# A nanobody against a peroxiredoxin family protein

Our target was a peroxiredoxin family protein from Kaistella carnis.

Target sequence: MSCKIILKNAAISALIFGSSWCSACPEELLQISGLYSKWKEQGVEVVFVSLDTDAEVFKKFVDRFPFISISDYKKWESPAVKNYHIFETPTIFLLDKNRKIILRPNDAKQLDSWIDFYLIKGNQ

Starting nanobody, numbered sequentially along the chain: DVQLQASGGGSVQAGGSLRLSCVASQNIPDDGVVGWYRQVPGSQRERVALILDGRTAYAGSVEGRFTISRDNAKNSIYLQMNNLKPEDSAVYYCRAKFGNDYWGQGTQVTVSS

Modelled complex:
Amino acid sequence: MSCKIILKNAAISALIFGSSWCSACPEELLQISGLYSKWKEQGVEVVFVSLDTDAEVFKKFVDRFPFISISDYKKWESPAVKNYHIFETPTIFLLDKNRKIILRPNDAKQLDSWIDFYLIKGNQ
Amino acid sequence: DVQLQASGGGSVQAGGSLRLSCVASQNIPDDGVVGWYRQVPGSQRERVALILDGRTAYAGSVEGRFTISRDNAKNSIYLQMNNLKPEDSAVYYCRAKFGNDYWGQGTQVTVSS
């Protein structure tokens, strides 16, 4: 599945790679979930790309999250994982309107700060 | 807990300049968002100028006329406002966000034609 189609024409977007078996991912994704409604109102898109290989595990894991979640069930062999050069999880990207990587925030709090910063430019 | 104290507002004629200052009660990390917002009565606060991790960004309406800076040794954030226009009249608020969200009390800027 192509992440480019999902991200559409959002002025800025967040792309998160992770999984249910990643010990740090549940807490990070819950923090992102708490911020999501604010970001959505401001025109920010969020997509979670899961490295899970079991569809039932994936569906139960992401059922708690309000943002779009996808998996092709190919773990490290996923084209999205290869194209973004993912070596660890969680990995967070902030993308511009052309879906180019602006930067790689370390966590949900840093992501929120950079979204807030880049929204000034998106409102110009 | 961080307290922000804004100052430097006042009345000027169009084309004039003002320098706003915001003093924080403690150090604000460079990975926190700091900057200035403004509000006219009946409208939402709008972003004016921001600093994050050494980068600066400006609203289009003020770019080229306003300059934001910070002095970490003095825990201070500044806004140099040049070539002021009546449309710049507002209450200006400084903000610092690093986990928690902190706002100054505001300082009035009035630009007469």

Every structure and outcome here came from computational prediction, and none was measured.

## CDR2 and CDR1 at the target's Ser113 and Trp114

We began with glutamate in place of the binder's Asp53: a predicted improvement on the starting design. Aspartate had rested against the target's Trp114. Glutamate kept that contact and added a hydrogen bond to the target's Gln110, plausibly through its longer reach. This design became the current lead.

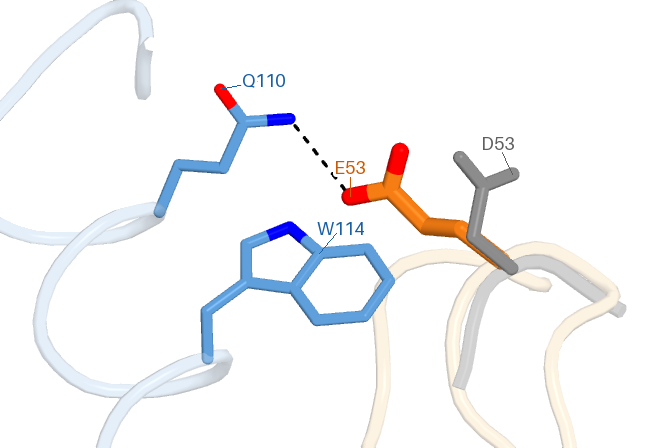
Glutamate (orange) in place of Asp53 (gray), with the target's Gln110 and Trp114 in blue. The close-ups each come from a single predicted structure, whose polar contacts are dashed; some don't hold up in repeat predictions, and the text doesn't count them.

When alanine went in place of Val33, in CDR1, predicted binding stayed put. Valine's packing against the target's Ser113 dwindled to a graze, while the binder's Arg47 and Leu50 settled against the target's Asp116, perhaps compensating. Valine stayed.

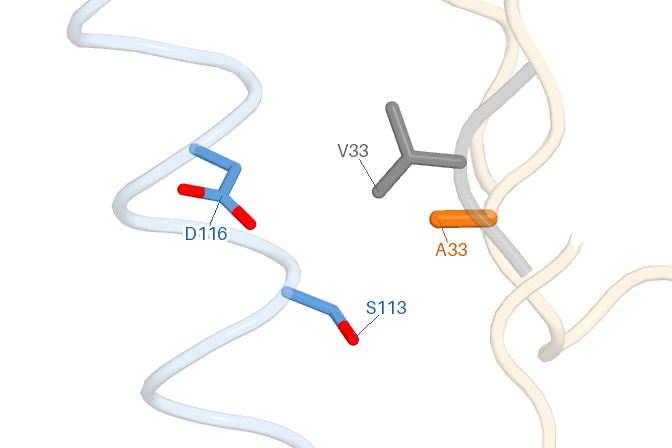
Alanine in place of Val33, with the target's Ser113 and Asp116.

Next came serine in place of the binder's Leu52 with aspartate in place of Glu53, and predicted binding worsened sharply. Leucine had lain across the target's Ser113, Trp114 and Phe117, and glutamate had bonded to its Gln110. The new design could not be placed reliably on the target, so we had no contacts to compare. Both changes were dropped.

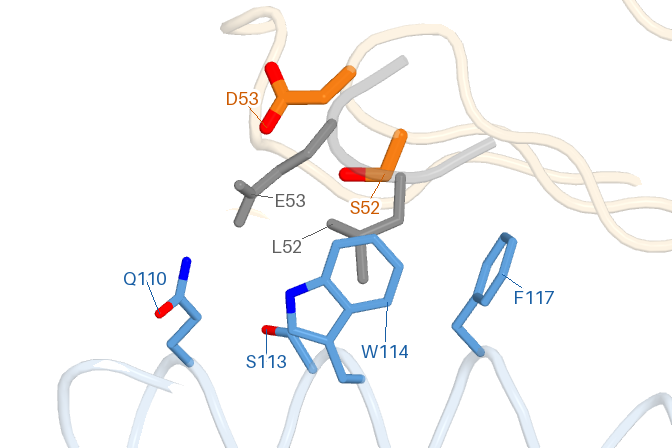
Serine in place of Leu52 and aspartate in place of Glu53, laid onto the earlier pose, with the target's Gln110, Ser113, Trp114 and Phe117.

Then, alanine in place of the binder's Val33 with serine in place of Leu52: a large predicted regression from the current lead. Again no trustworthy pose emerged, and neither change was kept. Since alanine alone had been tolerated, the likely cause was serine, too small to cover the surface that leucine had.

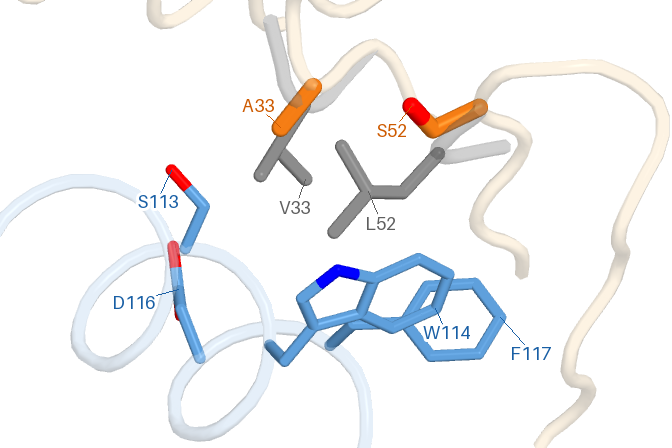
Serine in place of Leu52 and alanine in place of Val33, laid onto the earlier pose, with the target's Ser113, Trp114, Asp116 and Phe117.

With arginine in place of Tyr58, in CDR2, modelled binding stayed level. Both residues only brushed the target's Ile120 and Lys121, and tyrosine remained.

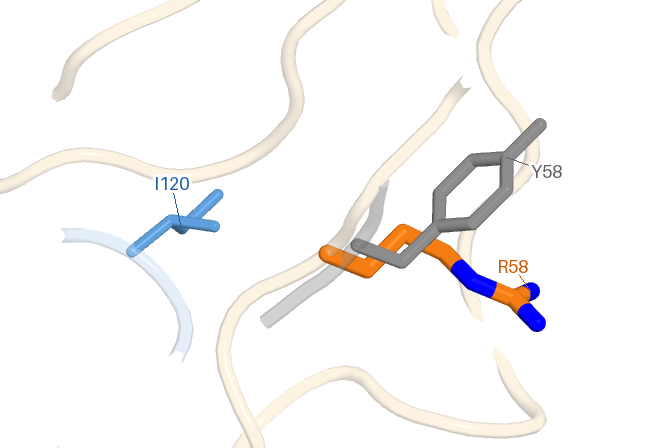
Arginine in place of Tyr58, with the target's Ile120.

The next change was lysine in place of the binder's Leu52, and predicted binding improved. Lysine preserved the packing against the target's Ser113, Trp114 and Phe117 and added a hydrogen bond to Ser113. Its long hydrocarbon stem and polar tip apparently suited this patch well enough to outweigh losses elsewhere: the binder's Val33 left Ser113, its Glu53 lost the bond to the target's Gln110, and its Lys97 lost a salt bridge to the target's Asp112. This became the current lead.

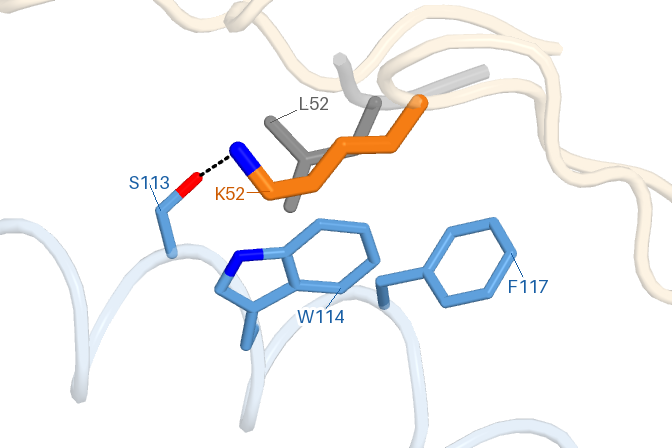
Lysine in place of Leu52, with the target's Ser113, Trp114 and Phe117.

## CDR3 at the target's Asp112 and Asp116

Now, leucine in place of Ile28 in CDR1 with arginine in place of Lys97 in CDR3: a predicted improvement on the current lead. Neither residue at 28 made lasting contact with the target. Lys97 had sat near the like charge of the target's Lys38. Arginine did too, but formed salt bridges with the target's Asp112 and Asp116 and packed against the latter. That suggested an explanation, though the changes were not separated. Both were carried forward.

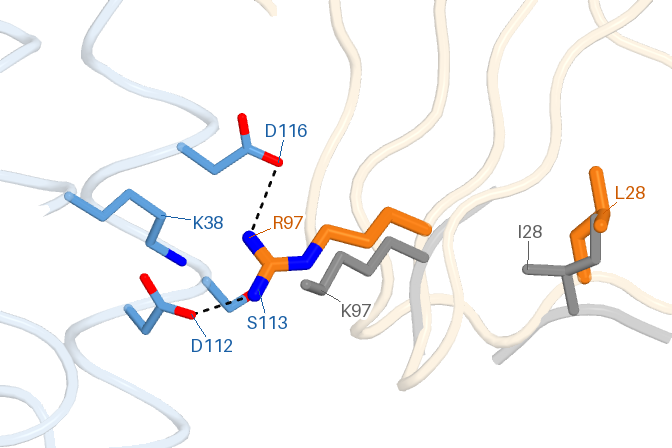
Arginine in place of Lys97 and leucine in place of Ile28, with the target's Lys38, Asp112, Ser113 and Asp116.

When methionine went in place of the binder's Arg97, predicted binding fell steeply. Methionine still leaned on the target's Asp116 and removed the like charge near its Lys38, but the salt bridges vanished. Pairing with the aspartates seemed to matter much more than that repulsion, and arginine stayed.

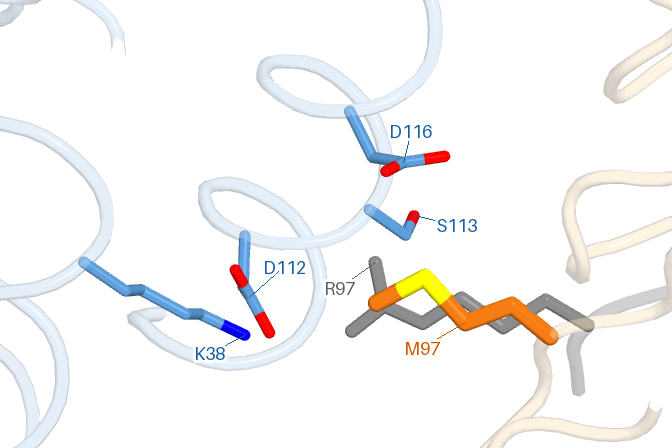
Methionine in place of Arg97, with the target's Lys38, Asp112, Ser113 and Asp116.

## CDR2 along the target's C-terminal helix

Our next design had valine in place of the binder's Tyr58, and computed binding held. Tyrosine had only skimmed the target's Ile120, Lys121 and Gln124, and valine skimmed the first two. The current lead stood.

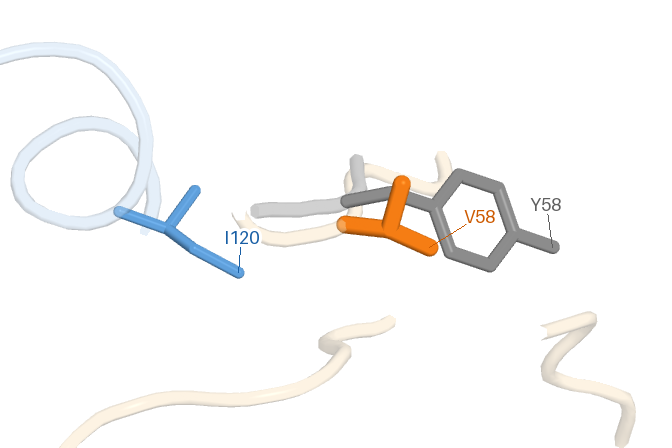
Valine in place of Tyr58, with the target's Ile120.

Then, tyrosine in place of the binder's Arg55: a predicted regression. The ring packed against the target's Trp114 and Phe117 as arginine had, but the hydrogen bond to the target's Tyr118 was gone. Packing alone apparently could not match arginine, which was retained.

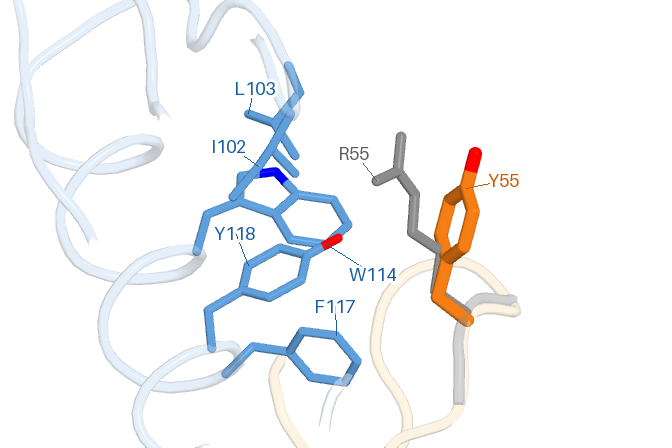
Tyrosine in place of Arg55, with the target's Ile102, Leu103, Trp114, Phe117 and Tyr118.

With leucine in place of the binder's Tyr58, expected binding stayed about the same. Glancing contacts gave way to a backbone hydrogen bond with the target's Lys121, a kind of bond that needs no particular side chain. The change was not kept.

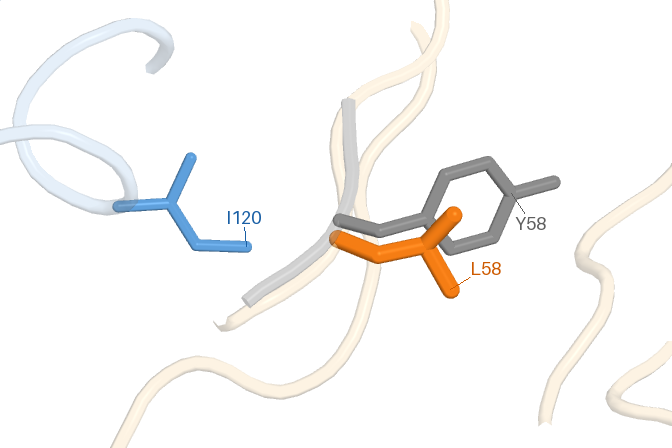
Leucine in place of Tyr58, with the target's Ile120.

Next was glycine in place of the binder's Ala57, and predicted binding held. Alanine had sat against the target's Phe117, whereas glycine merely grazed that residue, Ile120 and Lys121. The methyl group seemed to contribute little, and the current lead was unchanged.

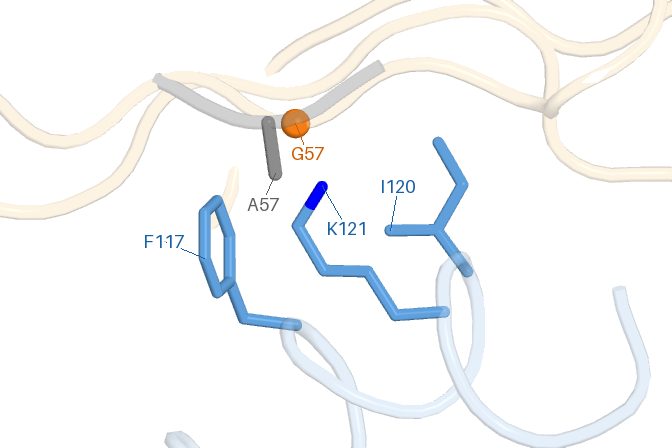
Glycine in place of Ala57, with the target's Phe117, Ile120 and Lys121.

## Around the target's Asp116 and Phe117

In CDR3, asparagine in place of Arg95: a large predicted regression. Arginine had formed a salt bridge with the target's Asp116, while the shorter, neutral asparagine found no stable partner. The binder's Val33 also left the target's Phe117, although its Arg47 gained packing against Asp116. The lost charge pair was the likeliest explanation, and Arg95 stayed.

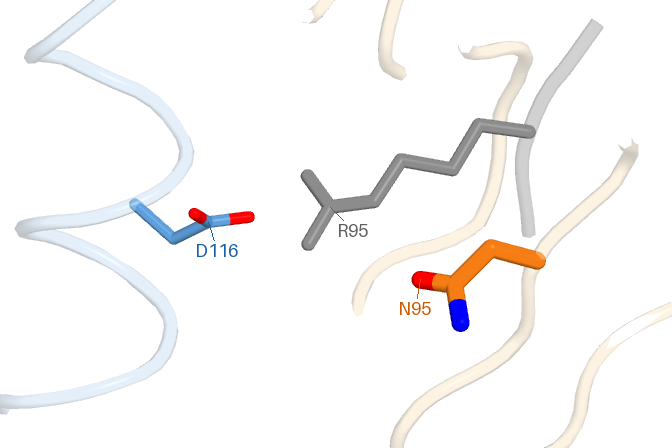
Asparagine in place of Arg95, with the target's Asp116.

When serine went in place of the binder's Arg55 and lysine in place of Tyr58, modelled binding dropped sharply. Serine still met the target's Phe117 but lost Trp114 and the bond to Tyr118, while position 58 remained at the fringe. Earlier designs pointed toward the loss of arginine, though neither change was tried alone. Both were discarded.

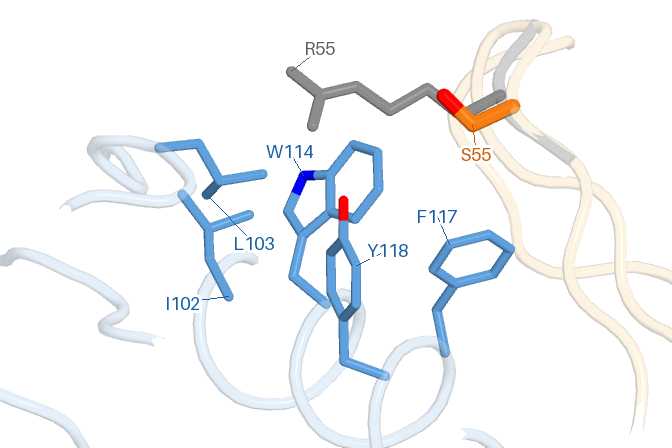
Serine in place of Arg55, with the target's Ile102, Leu103, Trp114, Phe117 and Tyr118.

The next change was alanine in place of the binder's Lys52, and predicted binding worsened. Alanine still touched the target's Trp114 and Phe117 but lost both packing and hydrogen bonding with Ser113. The binder's Val33 picked up Ser113 and Trp114, and its Tyr37 hydrogen-bonded to the target's Asp116, apparently without making up the difference. Lysine stayed.

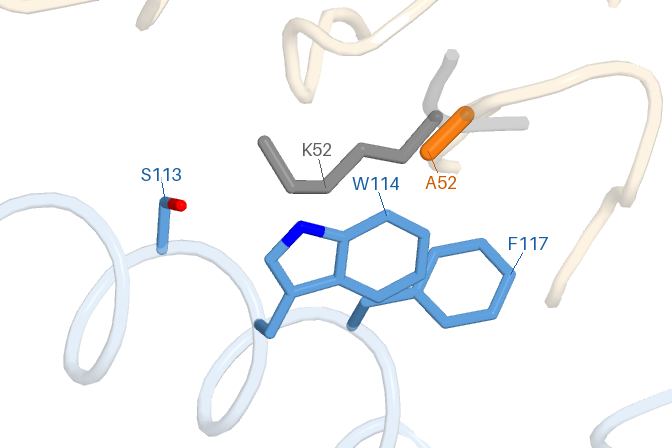
Alanine in place of Lys52, with the target's Ser113, Trp114 and Phe117.

In CDR2, glycine in place of Leu50: essentially no predicted difference from the current lead. Leucine's packing against the target's Phe117 and Ile120 nearly disappeared. The binder's framework Arg47 traded its salt bridge and backbone bond with the target's Asp116 for a hydrogen bond to Gln42, while the binder's Ala57 gained the target's Ile120 and Lys121. These contacts did not clearly explain why so much loss was tolerated. Leucine remained.

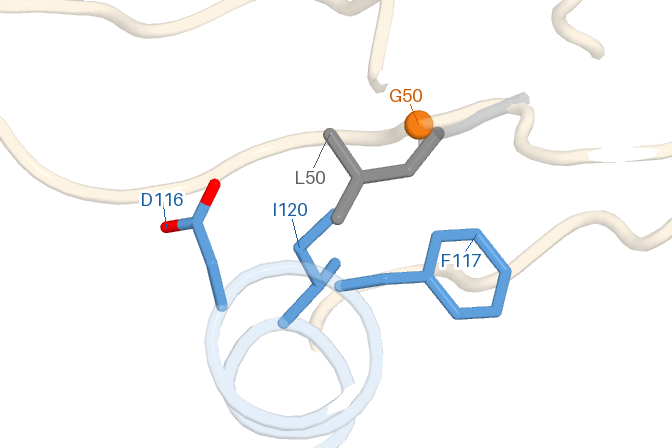
Glycine in place of Leu50, with the target's Asp116, Phe117 and Ile120.

With alanine in place of the binder's Lys52 and asparagine in place of Arg55, predicted binding went far down. The hydrogen bonds to the target's Ser113 and Tyr118 disappeared, and asparagine scarcely reached Phe117. The binder's Val33 shifted from Phe117 to Ser113 and Trp114, its Tyr37 bonded to the target's Asp116, and its Arg97 no longer neighboured the target's Lys38. The drop exceeded that with alanine alone, suggesting an added cost at 55. Neither change was kept.

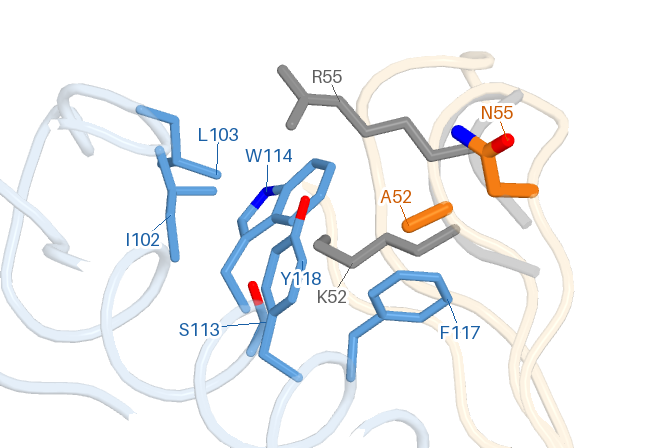
Alanine in place of Lys52 and asparagine in place of Arg55, with the target's Ile102, Leu103, Ser113, Trp114, Phe117 and Tyr118.

## The whole interface

The best design overall carried leucine in place of Ile28, lysine in place of Leu52, glutamate in place of Asp53 and arginine in place of Lys97. It was predicted to bind far better than the start, with a confidently modelled interface.

Final sequence: DVQLQASGGGSVQAGGSLRLSCVASQNLPDDGVVGWYRQVPGSQRERVALIKEGRTAYAGSVEGRFTISRDNAKNSIYLQMNNLKPEDSAVYYCRARFGNDYWGQGTQVTVSS

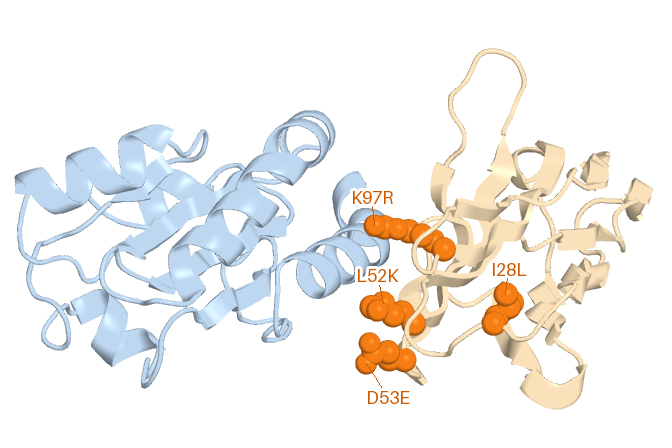
The final complex, with the target in pale blue, the binder in pale orange and side chains that differ from the start as orange spheres.

So what did this target want? At its Asp112 and Asp116, the predictions favored long, positive side chains, supplied by the binder's Arg95 and Arg97. Along the target's Ser113, Trp114, Phe117 and Tyr118, they favored side chains that could both pack and hydrogen-bond, namely the binder's Lys52 and Arg55. Glutamate was preferred to aspartate at binder position 53, although its added hydrogen bond did not persist.

Binder positions 33, 50, 57 and 58 tolerated the single changes tried, without predicted gain. What the predictions argued against was removing the charge at 95 or 97, shrinking the side chain at 52, or giving up arginine's reach to the target's Tyr118 at 55.